# A nanobody against the ribonuclease P protein

Let's begin with a phenylalanine. It sits on a helix of the ribonuclease P protein component from Aeromonadales, our target, and side chains from all three CDR loops of our starting nanobody gather around it.

Here is the target: MTNNTFPRELRLLNSRDFDQVFKNPVRASAQGMLVLAKNNNLDKPRLGLVISKKVLKRAVWRNRIKRIVRETFRNSQDNLPKADLVFIARPKIGDISNSELSSTLQRLWNHVSRRLDNPQS

And here is the starting binder: QGQLVESGGGLVQPGGSLRLSCADAGSTFIVLSEAWYRQAPGKERELVARIFPGDLINYADFVKGRFTISRDNAKSTLYLQMNSLKPEDTAMYYCARLVVVGVPLVTYWGQGTRVTVSA

Every structure and binding outcome today is a computer prediction, with nothing measured. Residues are numbered sequentially along each chain, rather than by an antibody scheme. Each trial changes the best binder so far, which I call the reference, and is compared with it.

## The nonpolar patch around target F22

Trial 1 changes L to P at position 32, R to E at 50 and F to L at 52. In CDR1, L32 rests on target F22, V50 and I88. In CDR2, R50 forms a salt bridge with target D19, and F52 covers target S15, F18, D19 and F22.

The predicted interaction suffers badly, and no reliable pose emerges. Proline may distort CDR1, and glutamate may repel target D19, but we can't separate these effects.

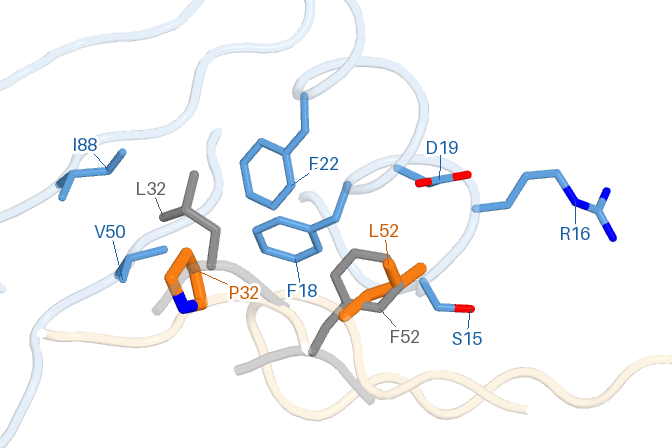
F to L at 52 and L to P at 32 are laid onto the reference pose near target F18, F22 and V50, with old side chains gray, new ones orange and target residues blue. Dashes in these pictures mark polar contacts in a single prediction; some don't hold up in repeat predictions, and the text doesn't count them.

Trial 2 changes I to D at position 30 in CDR1, plus L to I at 98 and L to Y at 105 in CDR3. I30 lies against target V55, I88 and R90, L98 against target F22, and L105 against target P25 and L36.

This binder is expected to attach far less firmly. Its placement is uncertain, though burying aspartate's charge among nonpolar groups is a plausible cost.

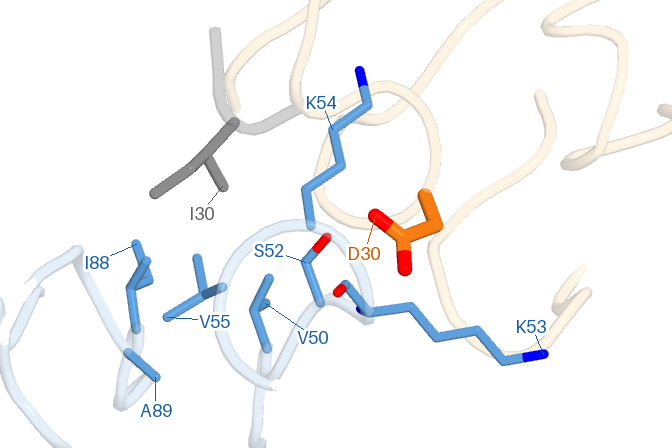
I to D at 30 is laid onto the reference pose beside target V55 and I88.

Trial 3 changes S to T at position 27, V to I at 100 and L to F at 105. Binder S27 grazes target K54, V100 meets target L34, and L105 sits on target P25 and L36.

The complex is predicted to be less stable, with no dependable pose. Each replacement is larger than the original, so crowding is one guess.

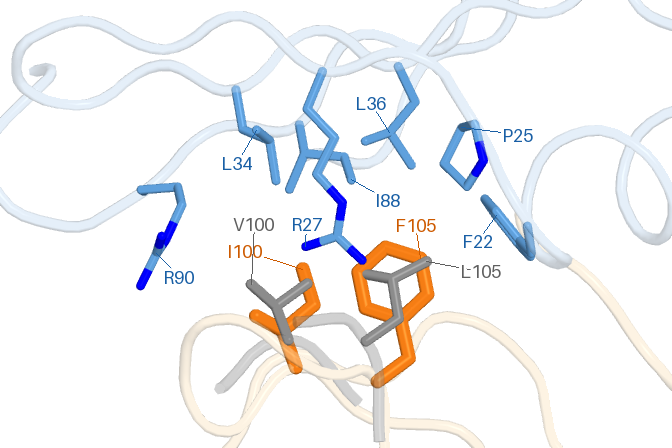
L to F at 105 and V to I at 100 appear with target P25, L34 and L36.

## The target helix and the CDR1 edge

Trial 4 changes I to P at position 57 and N to T at 58. Both original CDR2 residues only brush target S15.

These changes make predicted binding worse. We have no trustworthy contacts to explain it, though proline could disturb the backbone that supports CDR2.

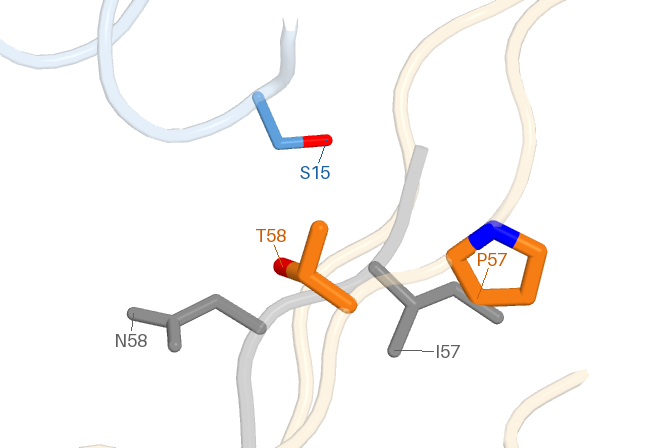
I to P at 57 and N to T at 58 appear beside target S15.

Trial 5 changes F to R at position 52, L to S at 56 and N to T at 58. F52 covers the target helix, L56 nestles against target L13, N14, S15 and F18, and N58 skims target S15.

The computed interaction suffers greatly, and the pose is unresolved. The likely loss is the nonpolar cover over target F18, which neither arginine nor serine would readily supply.

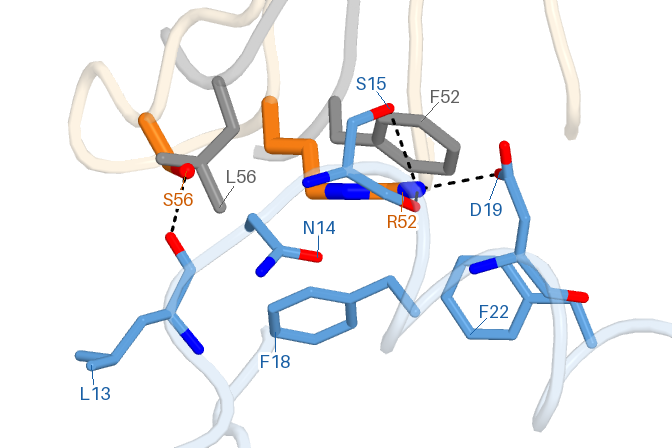
F to R at 52 and L to S at 56 appear with target L13, F18 and F22.

Trial 6 changes L to D at position 32 and L to Y at 98. Both leucines touch target F22, and L32 also reaches target V50 and I88.

Carrying these, the binder is predicted to hold on much more weakly. It can't be placed reliably, but I suspect that aspartate pays to shed its water here, and tyrosine may add crowding.

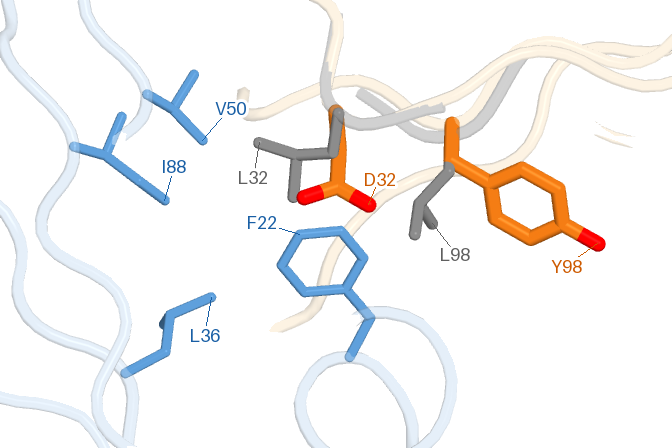
L to D at 32 and L to Y at 98 are overlaid on the reference pose near target F22, V50 and I88.

Trial 7 changes V to M at position 31, L to E at 56 and V to W at 103. V31 grazes target V50, L56 lies by target L13 and F18, and V103 makes a backbone hydrogen bond to target R27.

We expect a far less stable complex, and get no clear pose. A charge beside target L13 and F18 could be responsible, as could the added bulk elsewhere.

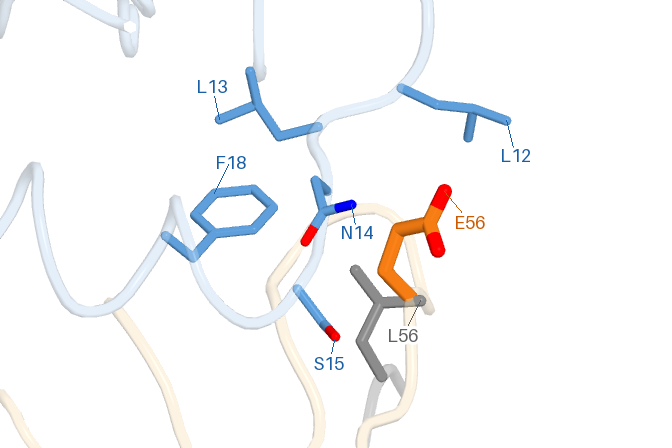
L to E at 56 appears with target L13, N14, S15 and F18.

Trial 8 changes F to L at position 29 and I to P at 30. Binder F29 lightly touches target K54, while I30 leans on target V55, I88 and R90.

Modelled binding is far worse, with the geometry uncertain. Proline may both remove isoleucine's packing and bend CDR1.

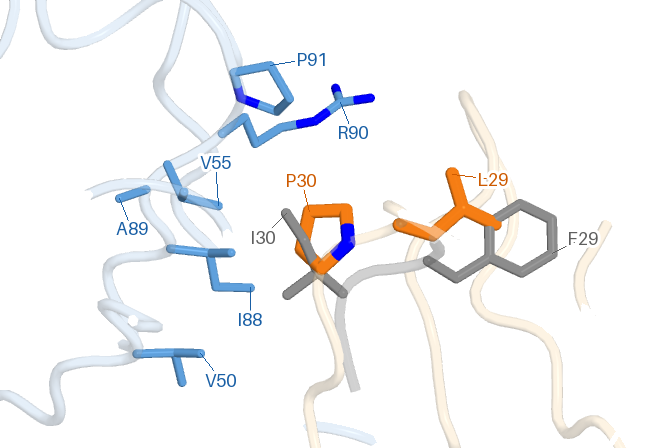
I to P at 30 and F to L at 29 appear near target V55, I88 and R90.

Trial 9 changes P to W at position 53, N to L at 58 and P to E at 104. P53 sits on target V50, while N58 and P104 just reach target S15 and R27, respectively.

The predicted interaction suffers, and the binder shifts. W53 now meets target S52 and K54, L58 meets target S15 and F18, and binder Y37 hydrogen-bonds to target D19. But I30 loses target V55 and R90. Tryptophan may be too large for proline's place, creating new contacts at the expense of better ones.

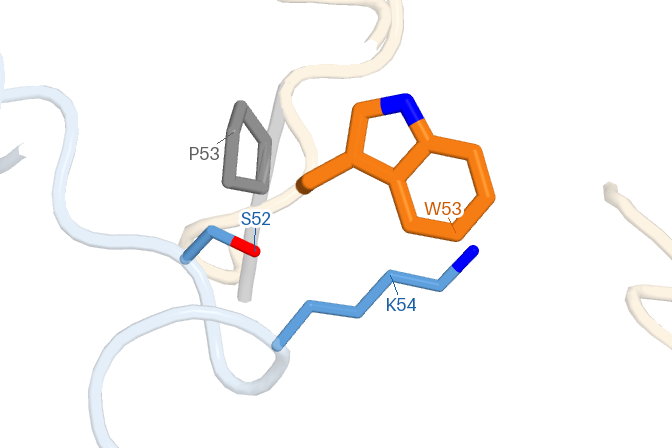
P to W at 53 appears with target S52 and K54, with the old binder laid onto the new pose.

Trial 10 changes F to L at position 52, N to S at 58 and V to D at 103. F52 spans target S15, F18, D19 and F22, N58 brushes target S15, and V103's backbone bonds to target R27.

This binder is predicted to attach more firmly, and it becomes the reference. L52 keeps those contacts except D19, S58 hydrogen-bonds to target S15, and D103 retains the backbone bond. Binder P53 also settles onto target F18 and F22. A closer fit along the helix may explain the gain, though no single change is isolated.

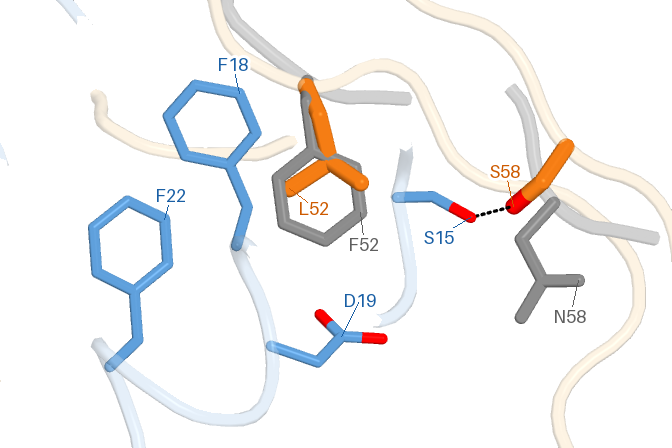
F to L at 52 and N to S at 58 appear with target S15, F18, D19 and F22.

Trial 11 changes L to Y at position 52, V to I at 100 and L to D at 105. L52 contacts target S15, F18 and F22, V100 now skims target L34, I88 and R90, and L105 covers target P25 and L36.

The modelled complex is much less stable and has no settled pose. Aspartate probably suits leucine's nonpolar seat poorly, and tyrosine's hydroxyl may also be hard to accommodate.

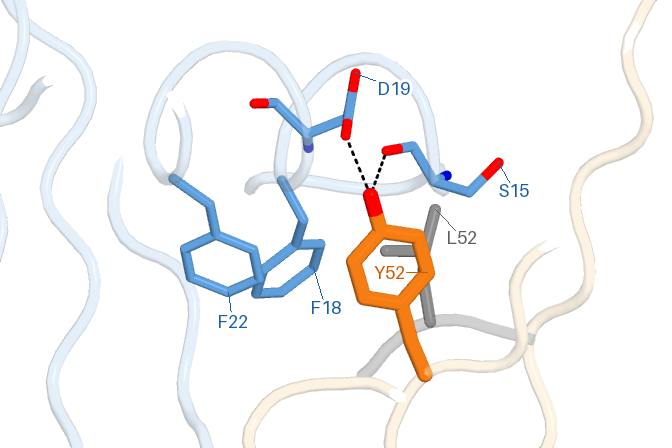
L to Y at 52 appears beside target S15, F18, D19 and F22.

Trial 12 changes F to R at position 29, L to K at 52 and L to N at 56. F29 grazes target K54, while both leucines lie against target F18 and its neighbours.

Predicted binding becomes far worse. Without a reliable pose we can only infer that, as in trial 5, polar side chains make poor cover for target F18.

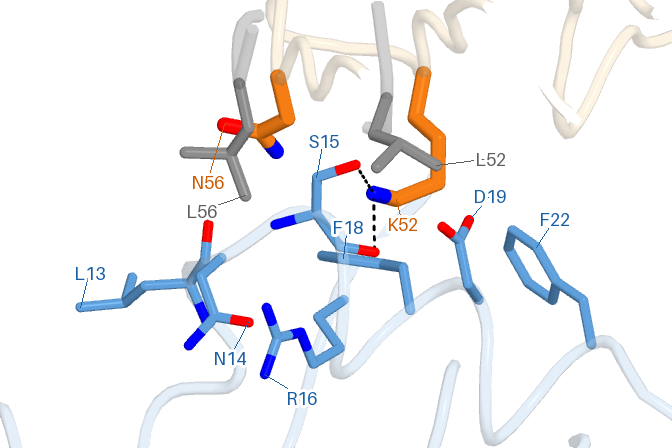
L to K at 52 and L to N at 56 appear with target L13, F18 and F22.

## The target strands and the neighbouring helix

Trial 13 changes S to R at position 27 and I to V at 30. S27 brushes target K54, and I30 rests on target V55, I88 and R90.

The predicted interaction is essentially unaffected, so the reference stays. The new arginine finds no lasting partner, and V30 makes only light contact with target V50, V55, I88 and A89. A slightly smaller nonpolar residue seems tolerable here.

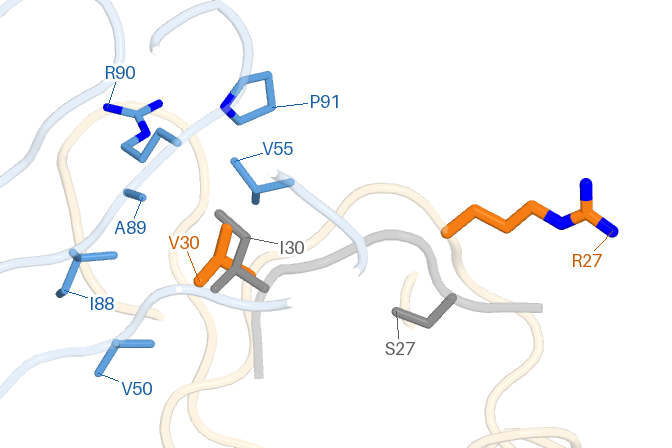
I to V at 30 and S to R at 27 appear with target V50, V55 and I88.

Trial 14 changes L to F at position 52, D to P at 103 and P to G at 104. L52 lies on the target helix, D103's backbone bonds to target R27, and P104 grazes that arginine.

The binder is expected to attach about as firmly, and we keep the reference. F52 regains target D19, P53 loses target F22, and G104 still grazes target R27. P103 preserves the backbone bond, presumably through its carbonyl, since proline has no amide hydrogen.

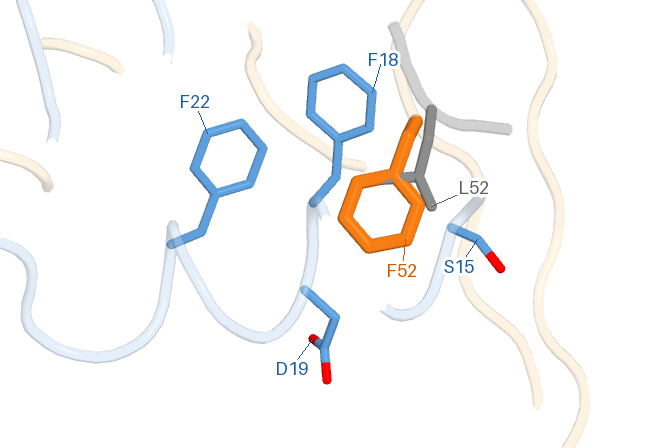
L to F at 52 appears with target S15, F18, D19 and F22.

Trial 15 changes V to I at position 31, E to M at 34 and S to N at 58. Binder V31 and E34 have no consistent target contact, while S58 hydrogen-bonds to target S15.

The complex is predicted to be far less stable, with no convincing pose. Losing serine's bond may contribute, or E34 may support the binder's own structure, but the contacts don't explain so large a drop.

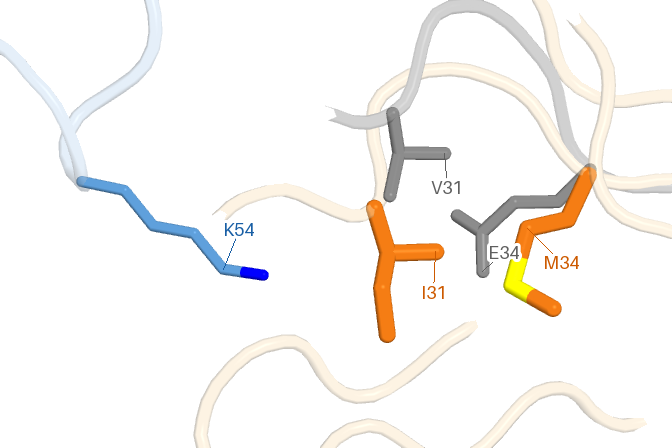
V to I at 31 and E to M at 34 are laid onto the reference pose, with target K54 drawn.

Trial 16 changes L to K at position 98 and P to D at 104. L98 rests on target F22, and P104 just reaches target R27.

The pair improves predicted binding, giving us a new reference. K98 still lies against target F22, probably using its hydrocarbon stem, and D104 forms a salt bridge with target R27. Hydrogen bonds also appear from D103 to target S29 and from F29's backbone to target K54. The charge pairing is an attractive explanation, although the changes came together.

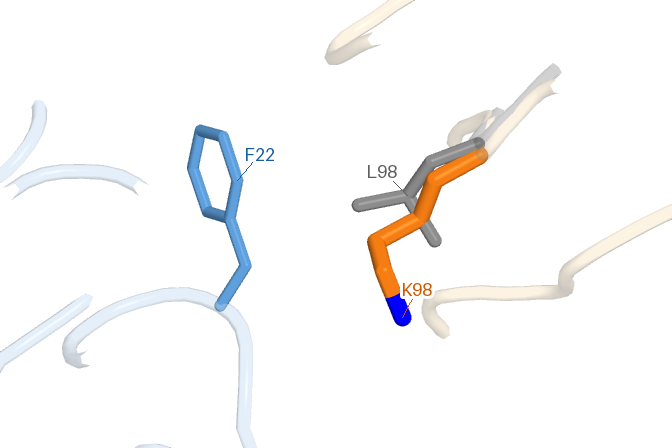
L to K at 98 appears beside target F22.

Trial 17 changes V to I at position 31, S to I at 33 and L to F at 52. Neither V31 nor S33 steadily touches the target, while L52 meets target S15, F18 and F22.

The computed interaction benefits, and this becomes the reference. I33 presses on target F22, I31 brushes target V50 and K54, and F52 covers target S15, F18 and D19. K98 trades its packing against target F22 for a hydrogen bond to that residue's backbone, and F29 loses its bond to target K54. Plausibly, I33 fills space beside the ring that serine leaves empty, but the other changes may share the credit.

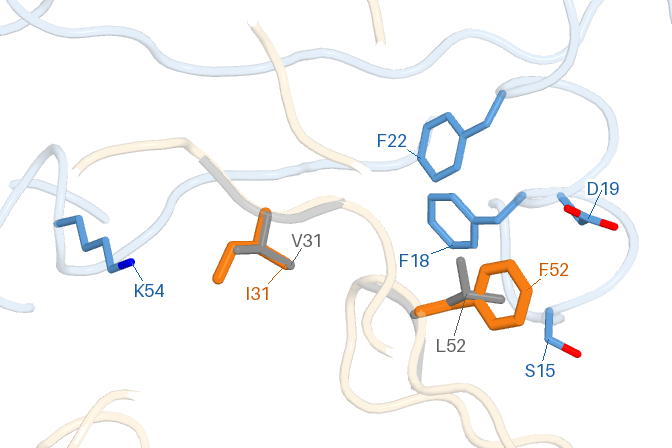
L to F at 52 and V to I at 31 appear with target F18, D19, F22 and K54.

Trial 18 changes I to V at position 31, L to H at 56 and G to Y at 102. I31 skims target V50 and K54, L56 covers target L13, N14, S15 and F18, and G102's backbone hydrogen-bonds to target R90.

This binder is predicted to attach far less firmly. H56 only grazes target L13, and V31 has no stable contact, though Y102 keeps the backbone bond. K98 returns from hydrogen bonding to packing against target F22. Losing leucine's fit seems the likeliest cause, in line with the other substitutions at 56.

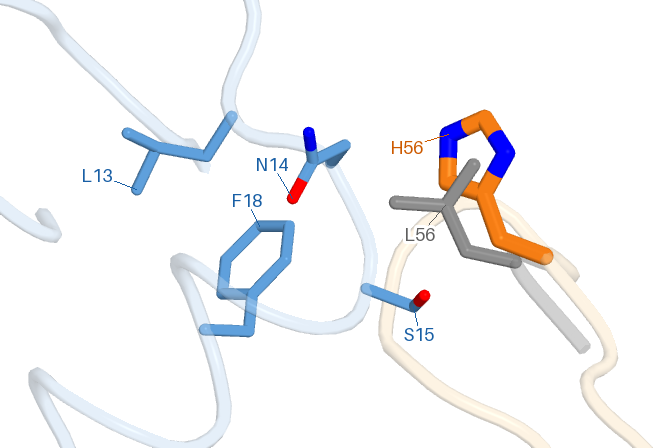
L to H at 56 appears with target L13, N14, S15 and F18.

Trial 19 changes F to Q at position 29, D to Q at 103 and L to M at 105. F29 brushes target K54. D103 hydrogen-bonds to target R27 and S29, touches target L34 and forms a salt bridge with target R90. L105 covers target F22, P25 and L36.

The predicted complex is less stable. Q29 gains a backbone bond to target K54, and M105 keeps leucine's partners. Q103 retains aspartate's contacts except the salt bridge, while K98 loses its bond to target F22. The missing negative charge may be what matters.

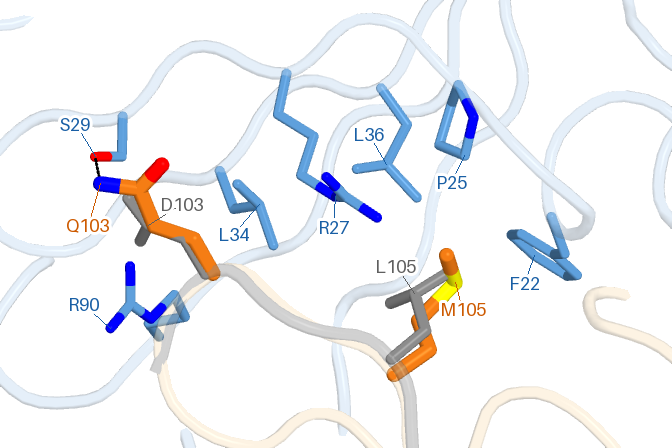
D to Q at 103 and L to M at 105 appear with target P25, R27, S29 and R90.

## The whole interface

The best design is the one from trial 17, which also carries forward the changes at 58 and 103 from trial 10 and both changes from trial 16. Position 52 is back to phenylalanine. Its predicted binding is far better than the starting binder's, and its interface is modelled with confidence.

Here is its sequence: QGQLVESGGGLVQPGGSLRLSCADAGSTFIILIEAWYRQAPGKERELVARIFPGDLISYADFVKGRFTISRDNAKSTLYLQMNSLKPEDTAMYYCARKVVVGDDLVTYWGQGTRVTVSA

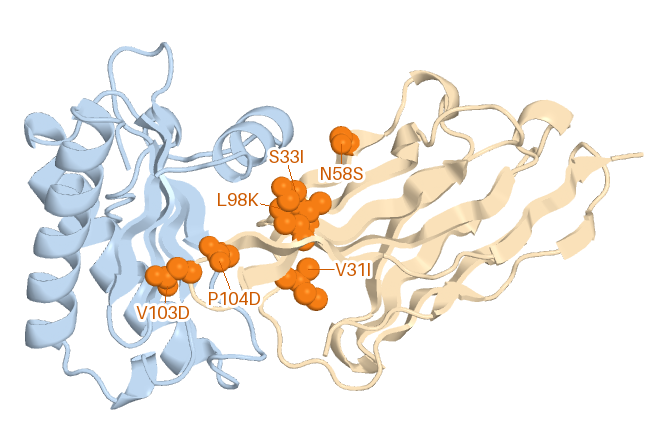
The final complex shows the target in pale blue and the binder in pale orange, with side chains that differ from the start as orange spheres.

So what does this target want? The predictions favor a nonpolar centre. Binder L32, I33, P53 and L105 surround target F22, while L56 and either phenylalanine or leucine at 52 cover target F18. Position 30 suits isoleucine, or apparently valine, against target V55 and I88, and V100 also rests on target I88.

Around that centre, they favor matched polar partners: binder R50 with target D19, D103 with target R90, and D104 with target R27. Serine at 58 can hydrogen-bond to target S15, lysine at 98 reaches the backbone of target F22, and the binder's backbone at 102 and 103 bonds to those target arginines.

They disfavor charged or polar residues at binder positions 30, 32, 52, 56 and 105, prolines at 30, 32 and 57, and large rings at 53 and 105. Those warnings all come from combined changes, so hold each one loosely. Overall, the predictions favor snug hydrophobic cover over the target's phenylalanines, with charges placed where a partner can meet them.